# An antibody Fv against a Rieske domain-containing protein

The starting design was an antibody Fv whose heavy and light chains sat together on a loop-rich face of a Rieske domain-containing protein from Alphaproteobacteria. Nothing here rests on measurement; every structure and every outcome was predicted by computation.

Target sequence: MAGEWHLVAETDDIEEEDVIGVNVEGTAIAVYNVSGEFYATENICTHAFAFLSEGIVIDDIIECPVHQGRFHIPSGKPKGAPVSVALDTYATKVEDGKVYVRIDGGE

Starting design: VH: QVQLVQSGAEVKKPGASVKVSCKASGYTFGDYPIHWVRQAPGQGLEWMGYILPKLGIRKYNEKFKGKATMTSDTSASTAYMELSSLRSDDTAVYYCARQKDYEWVLDYWGQGTTVTVSS VL: DIVMTQSPSTLSASVGDRVTITCKASQSIDNDLAWYQQKPGKAPKLLISDTSTLESGVPSRFSGSGSGTEFTLTISSLQPDDFATYFCQQEYDQLLTFGQGTKLEIK

Modelled complex:
């Protein structure tokens, strides 16, 4: 089951240590620029109904704007209380200055 | 006052589909998710998923992916859930419910829609 | 998924009794627990959120306590109107899960 690659941004749309939120066929996705590498996770914090794209990126960590839950962006793993449930992650690629995300079957 | 009013009871044959509506009033529709919860006869509550109507964002319980499709019409303040390829074990009461702000809790519920699937 | 387990499944008590219903979570959910009351043929009604916060209009004889993995709903002096089924629900993760329910029967 190979998912399609979805164009979500140009690399210039996302500053280093920053994040944007996108809707990919009804799935809320956060797309991050971590030192020139692009990553994607689900955009809804596991702990509260909040968009991670409204939070703060520090190095490779995303901090939720509600209750300050922290996750490791590349892996989606929680980085301590109050969060303990990992984020789903999605495959990314960059071609010709464009960022793509794959949501089906991608890890 | 917040109110969720659902469409009426449905009786269907196996293999059919059904679309349940949930009309909201008394608040700004679309800022927070509408959830769908089912309750089979004599059973507990089972979460099916939510839709955020303003943005069209959906999250499904994995069990119901491919069975349920959640949509909304913001101009009509109405959420919808369609069940496809109905089977007898889809017989249940289906509730819509409003999420209370950013917490994963449901403060206002529709009256429920009974869907009966029988030969 | 976070599994919620209620006990007892059925509870028989008399008007005026103090009753306690227990809910256990398969992992720590901090204080993120809700209680619902459902009367026959009716939708569930939210009673308590955040473990112990009574919703508006809920009688003060209802109280909630607990933390982490173990929670209780207490009715201090059972009234005839309290005959219903009670459900707990974790508020911790967006994949909502409910306990299986406790039917409170009044003698």
């Amino acid at each position: 089951m190979a998912g399609e690659w979805h164009l979500v941004a140009e690399t210039d749309d996302i500053e280093e240590e920053d994040v944007i939120g996108v809707n990919v066929e009804g799935t809320a996705i956060a797309v991050y620029n971590v030192s020139g590498e692009f990553y994607a996770t689900e955009n809804i914090c596991t702990h509260a109904f909040a968009f991670l794209s409204e939070g703060i990126v520090i190095d490779d960590i995303i901090e939720c704007p509600v209750h300050q839950g922290r996750f490791h962006i590349p892996s989606g793993k929680p980085k301590g209380a109050p969060v303990s449930v990992a984020l789903d992650t999605y495959a990314t690629k960059v071609e010709d200055g464009k960022v793509y995300v794959r949501i089906d079957g991608g890890e | 006052q917040v109110q969720l009013v659902q469409s009426g009871a449905e009786v269907k044959k196996p293999g059919a589909s059904v679309k349940v509506s949930c009309k909201a009033s008394g608040y700004t529709f679309g800022d927070y998710p509408i959830h769908w919860v089912r309750q089979a006869p004599g059973q507990g509550l089972e979460w099916m998923g939510y839709i955020l109507p303003k943005l069209g964002i959906r999250k499904y319980n994995e069990k119901f992916k491919g069975k349920a499709t959640m949509t909304s019409d913001t101009s009509a303040s109405t959420a919808y859930m369609e069940l496809s390829s109905l089977r007898s074990d889809d017989t249940a009461v289906y509730y819509c419910a409003r999420q209370k702000d950013y917490e994963w809790v449901l403060d206002y519920w529709g009256q429920g829609t009974t869907v009966t699937v029988s030969s | 998924d976070i599994v919620m387990t209620q006990s007892p499944s059925t509870l028989s008590a008399s008007v005026g009794d103090r009753v306690t219903i227990t809910c256990k979570a398969s992992q720590s959910i901090d204080n993120d627990l809700a209680w619902y009351q459902q009367k026959p043929g009716k939708a569930p009604k939210l009673l308590i959120s955040d473990t112990s916060t009574l919703e508006s209009g809920v009688p003060s004889r209802f109280s909630g306590s607990g933390s982490g993995t173990e929670f209780t709903l207490t009715i201090s002096s059972l009234q005839p109107d309290d005959f219903a089924t009670y459900f707990c629900q974790q508020e911790y993760d967006q994949l909502l899960t409910f306990g299986q329910g406790t039917k409170l029967e009044i003698k």

Residues are numbered sequentially along each chain, without an antibody numbering scheme.

Heavy-chain Y32, P33, L52, Q99, Y102 and W104 gathered around target F49. The CDR-H2 loop also covered target F51, and heavy-chain K59 formed salt bridges with target E42 and D88. The light chain met target E42, H47, P82 and S84, mostly through hydrogen bonds. Each candidate was made from the best design up to that point, called the current lead, and compared with it.

## The polar edges

Heavy-chain R58->H, in CDR-H2, left predicted affinity about the same. The arginine had formed a backbone-to-backbone hydrogen bond with target G26, and histidine kept this bond while also resting against the glycine. A main-chain bond requires no particular side chain, which probably explains the tolerance. R58 was retained.

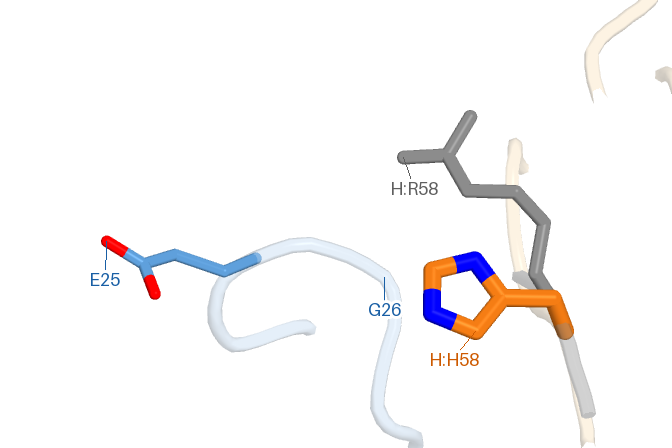
Heavy-chain R58->H beside target E25 and G26, with the old side chain in gray, the new one in orange and target residues in blue. Dashes in these pictures mark polar contacts in a single prediction; the text follows the consensus of the predictions, so the two can differ.

With light-chain Q27->K, in CDR-L1, the candidate roughly matched the current lead in silico. Glutamine had hydrogen-bonded to target S84, and lysine reached the backbone of the same residue. One flexible hydrogen-bond donor apparently served as well as the other, and Q27 stayed.

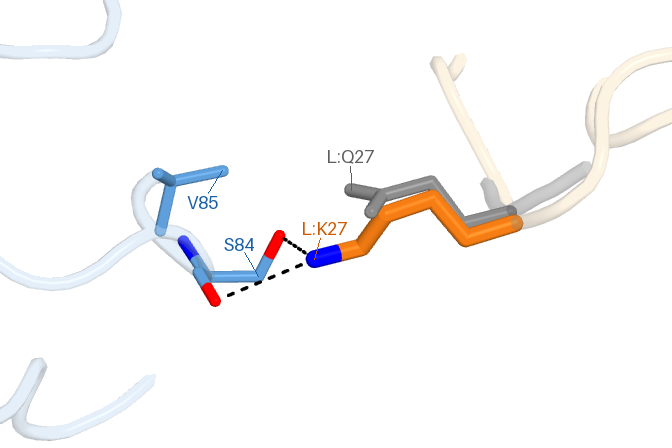
Light-chain Q27->K near target S84 and V85.

## The surface around target I44 and F49

The CDR-H3 replacement heavy-chain W104->I decreased predicted affinity sharply. Tryptophan had lain across target I44, A48 and F49, whereas the isoleucine candidate could not be placed reliably on the target, so its contacts could not be read. Isoleucine is also hydrophobic, but it presumably could not span the surface covered by a broad, flat indole ring. W104 was kept.

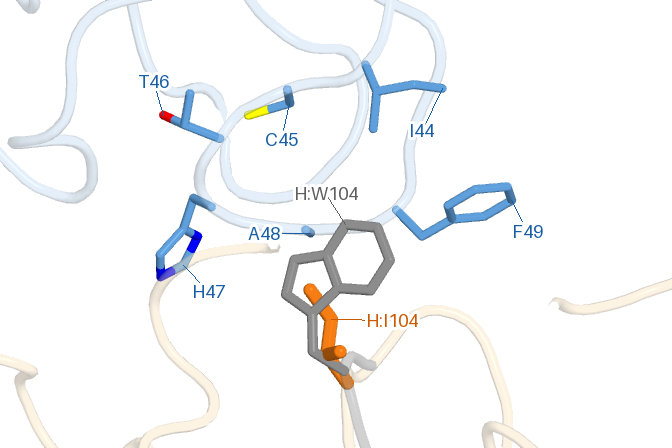
Heavy-chain W104->I with the target segment from I44 through F49.

Heavy-chain Q99->L, in the same loop, made little difference to predicted affinity. Leucine touched target F49 as glutamine had. Nearby, heavy-chain W104 gained contact with target H47, while heavy-chain Y32 lost contact with target F49. The glutamine amide thus seemed dispensable, but leucine offered no net advantage and was not adopted.

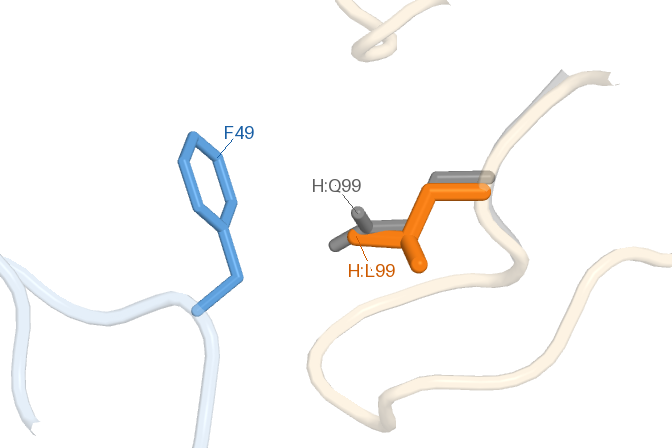
Heavy-chain Q99->L next to target F49.

A candidate carrying heavy-chain Y50->F, in CDR-H2, outperformed the current lead in silico. Tyrosine had only grazed target I44, but phenylalanine settled against it. Heavy-chain W104 also gained contact with target H47, and light-chain Q94 formed hydrogen bonds to the backbone of target I44 and C45. Removing the polar hydroxyl may have let the ring approach the nonpolar isoleucine and helped both chains seat more closely. F50 was carried forward.

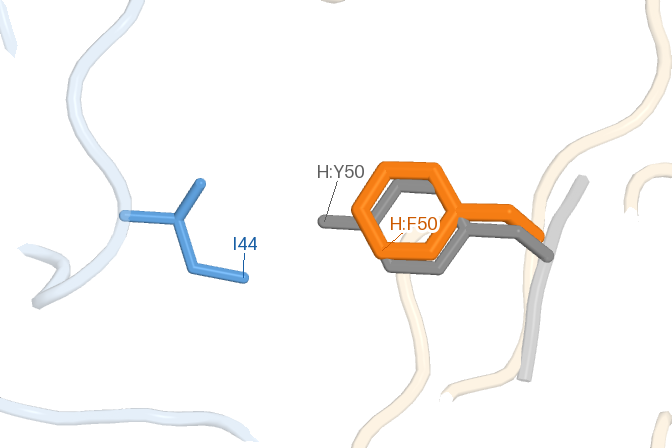
Heavy-chain Y50->F next to target I44.

## CDR-L3 and target H47

Predicted affinity decreased with light-chain E91->N, in CDR-L3. Both side chains made only glancing contact with target H47, so the contacts did not explain the result. The negative charge may have mattered at longer range, or glutamate may have helped shape the loop. E91 remained.

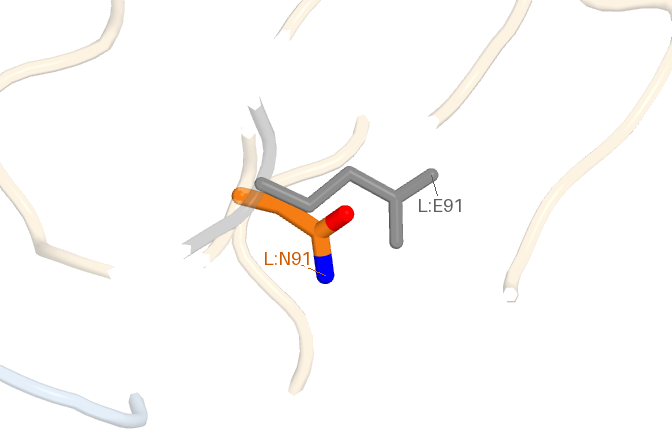
Light-chain E91->N, with no target residue near enough to be drawn.

At the adjacent position, light-chain Y92->Q increased predicted affinity. Tyrosine had leaned on target H47 while hydrogen-bonding to target S84 and the backbone of P82. Glutamine preserved those bonds but gave up the histidine contact, and light-chain Q27 lost its bond to target S84. Since contacts were only lost, they did not account for the gain; perhaps a slimmer, more flexible side chain reached the same polar partners with less strain. Q92 became part of the current lead.

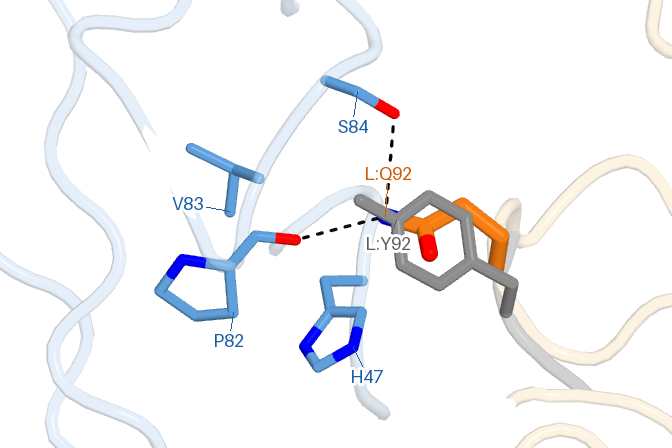
Light-chain Y92->Q with target H47, P82, V83 and S84.

## Target F49, F51 and V85

The candidate with heavy-chain Q99->W underperformed in silico by a wide margin. In the current lead, this CDR-H3 glutamine only brushed target F49. Tryptophan made fuller contact with that ring, but heavy-chain Y102 lost its contact with target V66. Because leucine had been tolerated here earlier, bulk was a likelier cause than hydrophobicity: the indole may have crowded the rest of the loop. The replacement was dropped.

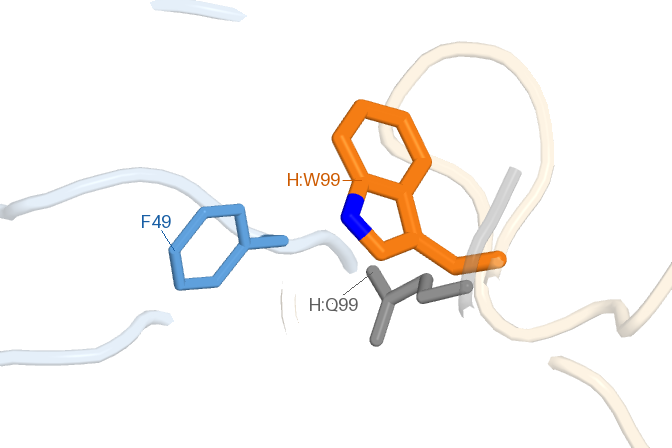
Heavy-chain Q99->W beside target F49.

Heavy-chain L52->G, in CDR-H2, brought a decrease in predicted affinity. Leucine had bridged target F49 and F51, whereas glycine made no consistent contact with the target. Heavy-chain F50 now touched target F49, but this apparently did not make up for the hydrophobic cover lost from the two rings. L52 stayed in place.

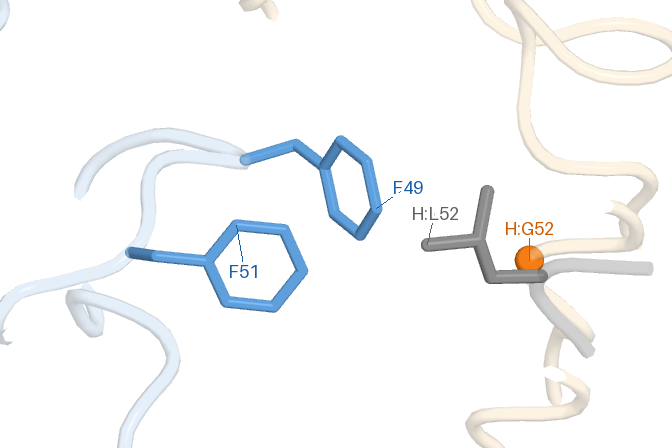
Heavy-chain L52->G with target F49 and F51.

After the CDR-L3 replacement light-chain D93->K, predicted affinity decreased steeply. Both residues lay against target V85, and the differences appeared elsewhere. Heavy-chain K59 lost its salt bridge to target D88, heavy-chain W104 parted from target H47, and light-chain Q92 lost its bond to the backbone of target P82, although heavy-chain Q99 gained contact with target F49. Reversing the charge may have disturbed how both chains sat on the target. The current lead kept D93.

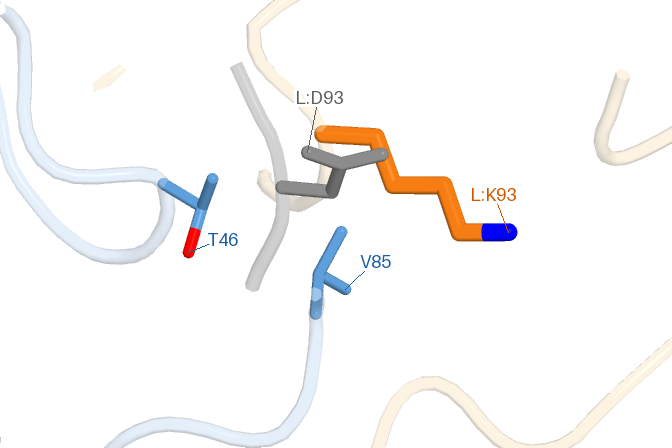
Light-chain D93->K with target T46 and V85.

## The CDR-H1 and CDR-H2 face

Heavy-chain P33->L in CDR-H1 and heavy-chain L55->G in CDR-H2 were made together, and the candidate outperformed the current lead in silico. L33 contacted target F49, as proline had. G55 kept the backbone hydrogen bond to target N23 but lost the leucine's contact with target F51. Leucine may have fitted the F49 ring better, or glycine may have eased the turn in CDR-H2. Neither replacement was tested alone, so the gain belonged to the pair, and both were carried forward.

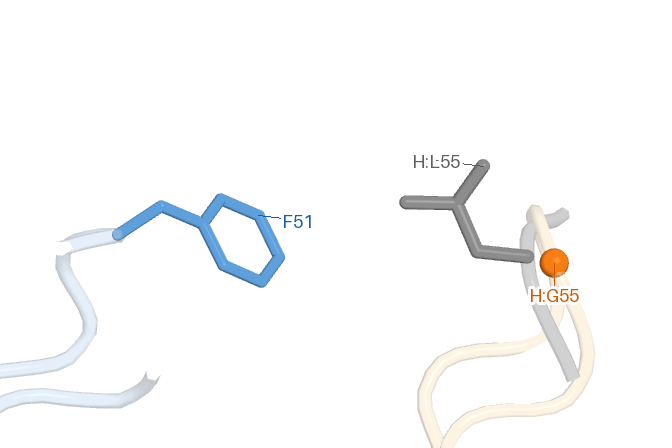
Heavy-chain L55->G near target F51.

Heavy-chain F50->L underperformed in silico. Phenylalanine had rested against target I44, but leucine found no lasting contact with the target. Light-chain Q94 also shifted, gaining a hydrogen bond to target E42 and losing its packing against T46. Taken with the tyrosine result, this suggested that the position called for the reach of an aromatic ring without a polar tip. F50 was retained.

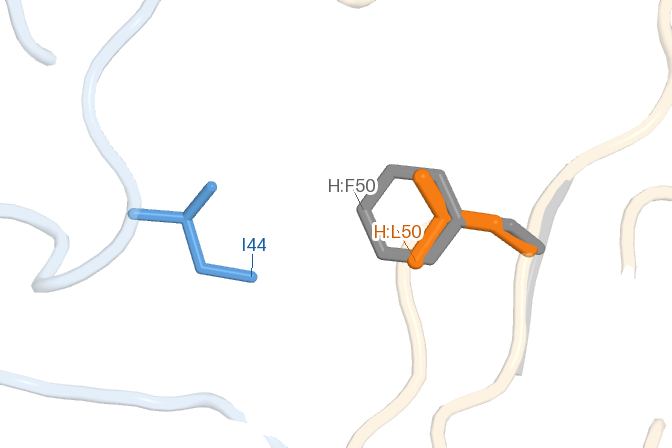
Heavy-chain F50->L beside target I44.

Predicted affinity was essentially unchanged by heavy-chain G55->D. Aspartate maintained the backbone hydrogen bond to target N23, as glycine and leucine had. That bond did not involve the binder's side chain, and a small charged group seemed to be accommodated without benefit. G55 remained in the current lead.

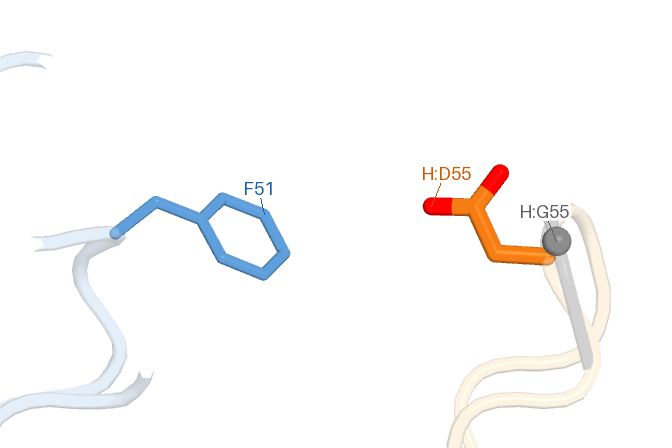
Heavy-chain G55->D near target F51.

## The target's S84 loop and aromatic patch

Restoring tyrosine through light-chain Q92->Y decreased predicted affinity. The tyrosine kept glutamine's hydrogen bonds to target S84 and the P82 backbone, added a bond to the S84 backbone, and pressed against target H47, S84 and V85. Heavy-chain Y102 also gained contact with target H67. These richer contacts did not explain the decrease, though fitting the ring may have carried a cost in strain or desolvation. Glutamine had now been favored in two backgrounds, and it stayed.

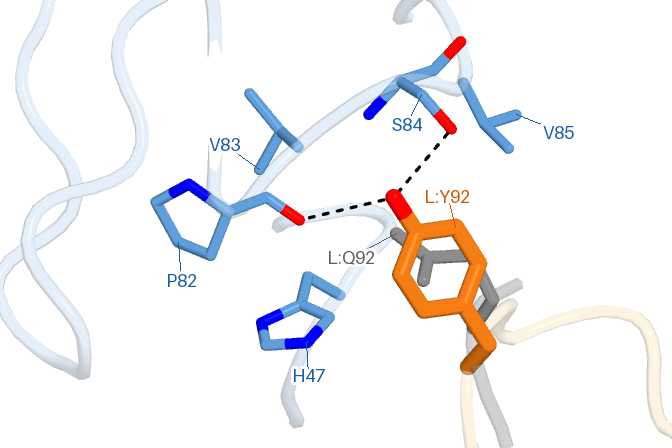
Light-chain Q92->Y with target H47 and the segment from P82 through V85.

A candidate combining heavy-chain L33->I and G55->V greatly underperformed the current lead in silico. I33 still touched target F49, and V55 still bonded through its backbone to target N23. Heavy-chain I57, however, exchanged its contact with target F51 for one with N23. Both new residues branch at the beta carbon, which restricts the backbone and could have distorted either loop. Their effects could not be separated, and neither was kept.

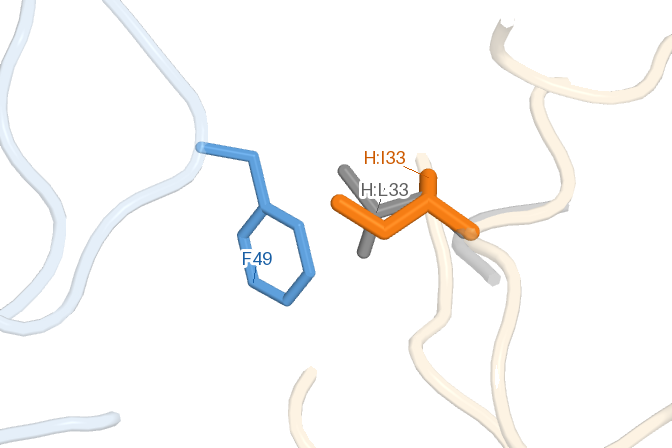
Heavy-chain L33->I next to target F49.

Light-chain D93->I produced a large decrease in predicted affinity. Isoleucine lay against target V85 just as aspartate had, but heavy-chain K59 again lost its salt bridge to target D88. A positive and a nonpolar replacement had now shared that loss, suggesting that aspartate helped organize the neighboring charged groups. D93 was retained.

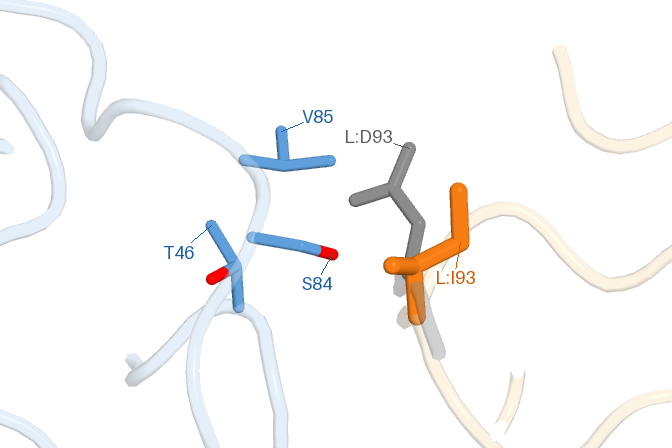
Light-chain D93->I with target T46, S84 and V85.

## The whole interface

The best design overall carried heavy-chain P33->L, Y50->F and L55->G together with light-chain Y92->Q. It far outperformed the starting design in silico, and its interface was predicted with confidence.

Final design: VH: QVQLVQSGAEVKKPGASVKVSCKASGYTFGDYLIHWVRQAPGQGLEWMGFILPKGGIRKYNEKFKGKATMTSDTSASTAYMELSSLRSDDTAVYYCARQKDYEWVLDYWGQGTTVTVSS VL: DIVMTQSPSTLSASVGDRVTITCKASQSIDNDLAWYQQKPGKAPKLLISDTSTLESGVPSRFSGSGSGTEFTLTISSLQPDDFATYFCQQEQDQLLTFGQGTKLEIK

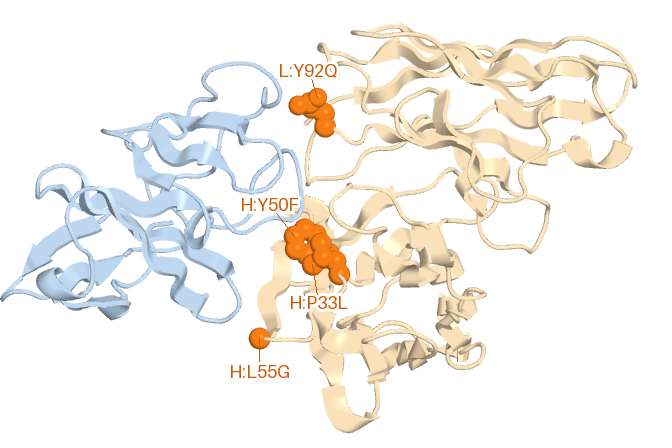
The whole final complex, with the target in pale blue, the binder in pale orange and the side chains that differ from the start as orange spheres.

The predictions favored a hydrophobic center fitted to target I44, F49 and F51. On the heavy chain, this meant the broad ring of W104, the hydroxyl-free ring of F50 and the aliphatic side chain of L52. Heavy-chain I57 and Y102 added contacts but were never varied. Heavy-chain L33 and G55 were favored as a pair, with aspartate also tolerated at position 55.

Around that center, the predictions favored polar side chains: glutamine at light-chain 92, facing target P82 and S84, and acidic residues at light-chain 91 and 93. Heavy-chain K59 paired with target E42 and D88, while light-chain D32 and Q94 hydrogen-bonded along the target loop from I44 to H47. Heavy-chain 58 and light-chain 27 each accepted the one alternative tried.

The predictions disfavored smaller side chains in place of heavy-chain F50, L52 or W104, tryptophan at heavy-chain 99, the beta-branched pair at heavy-chain 33 and 55, and the loss of either CDR-L3 acid. They also disfavored tyrosine at light-chain 92, where touching more of the target went with lower predicted affinity.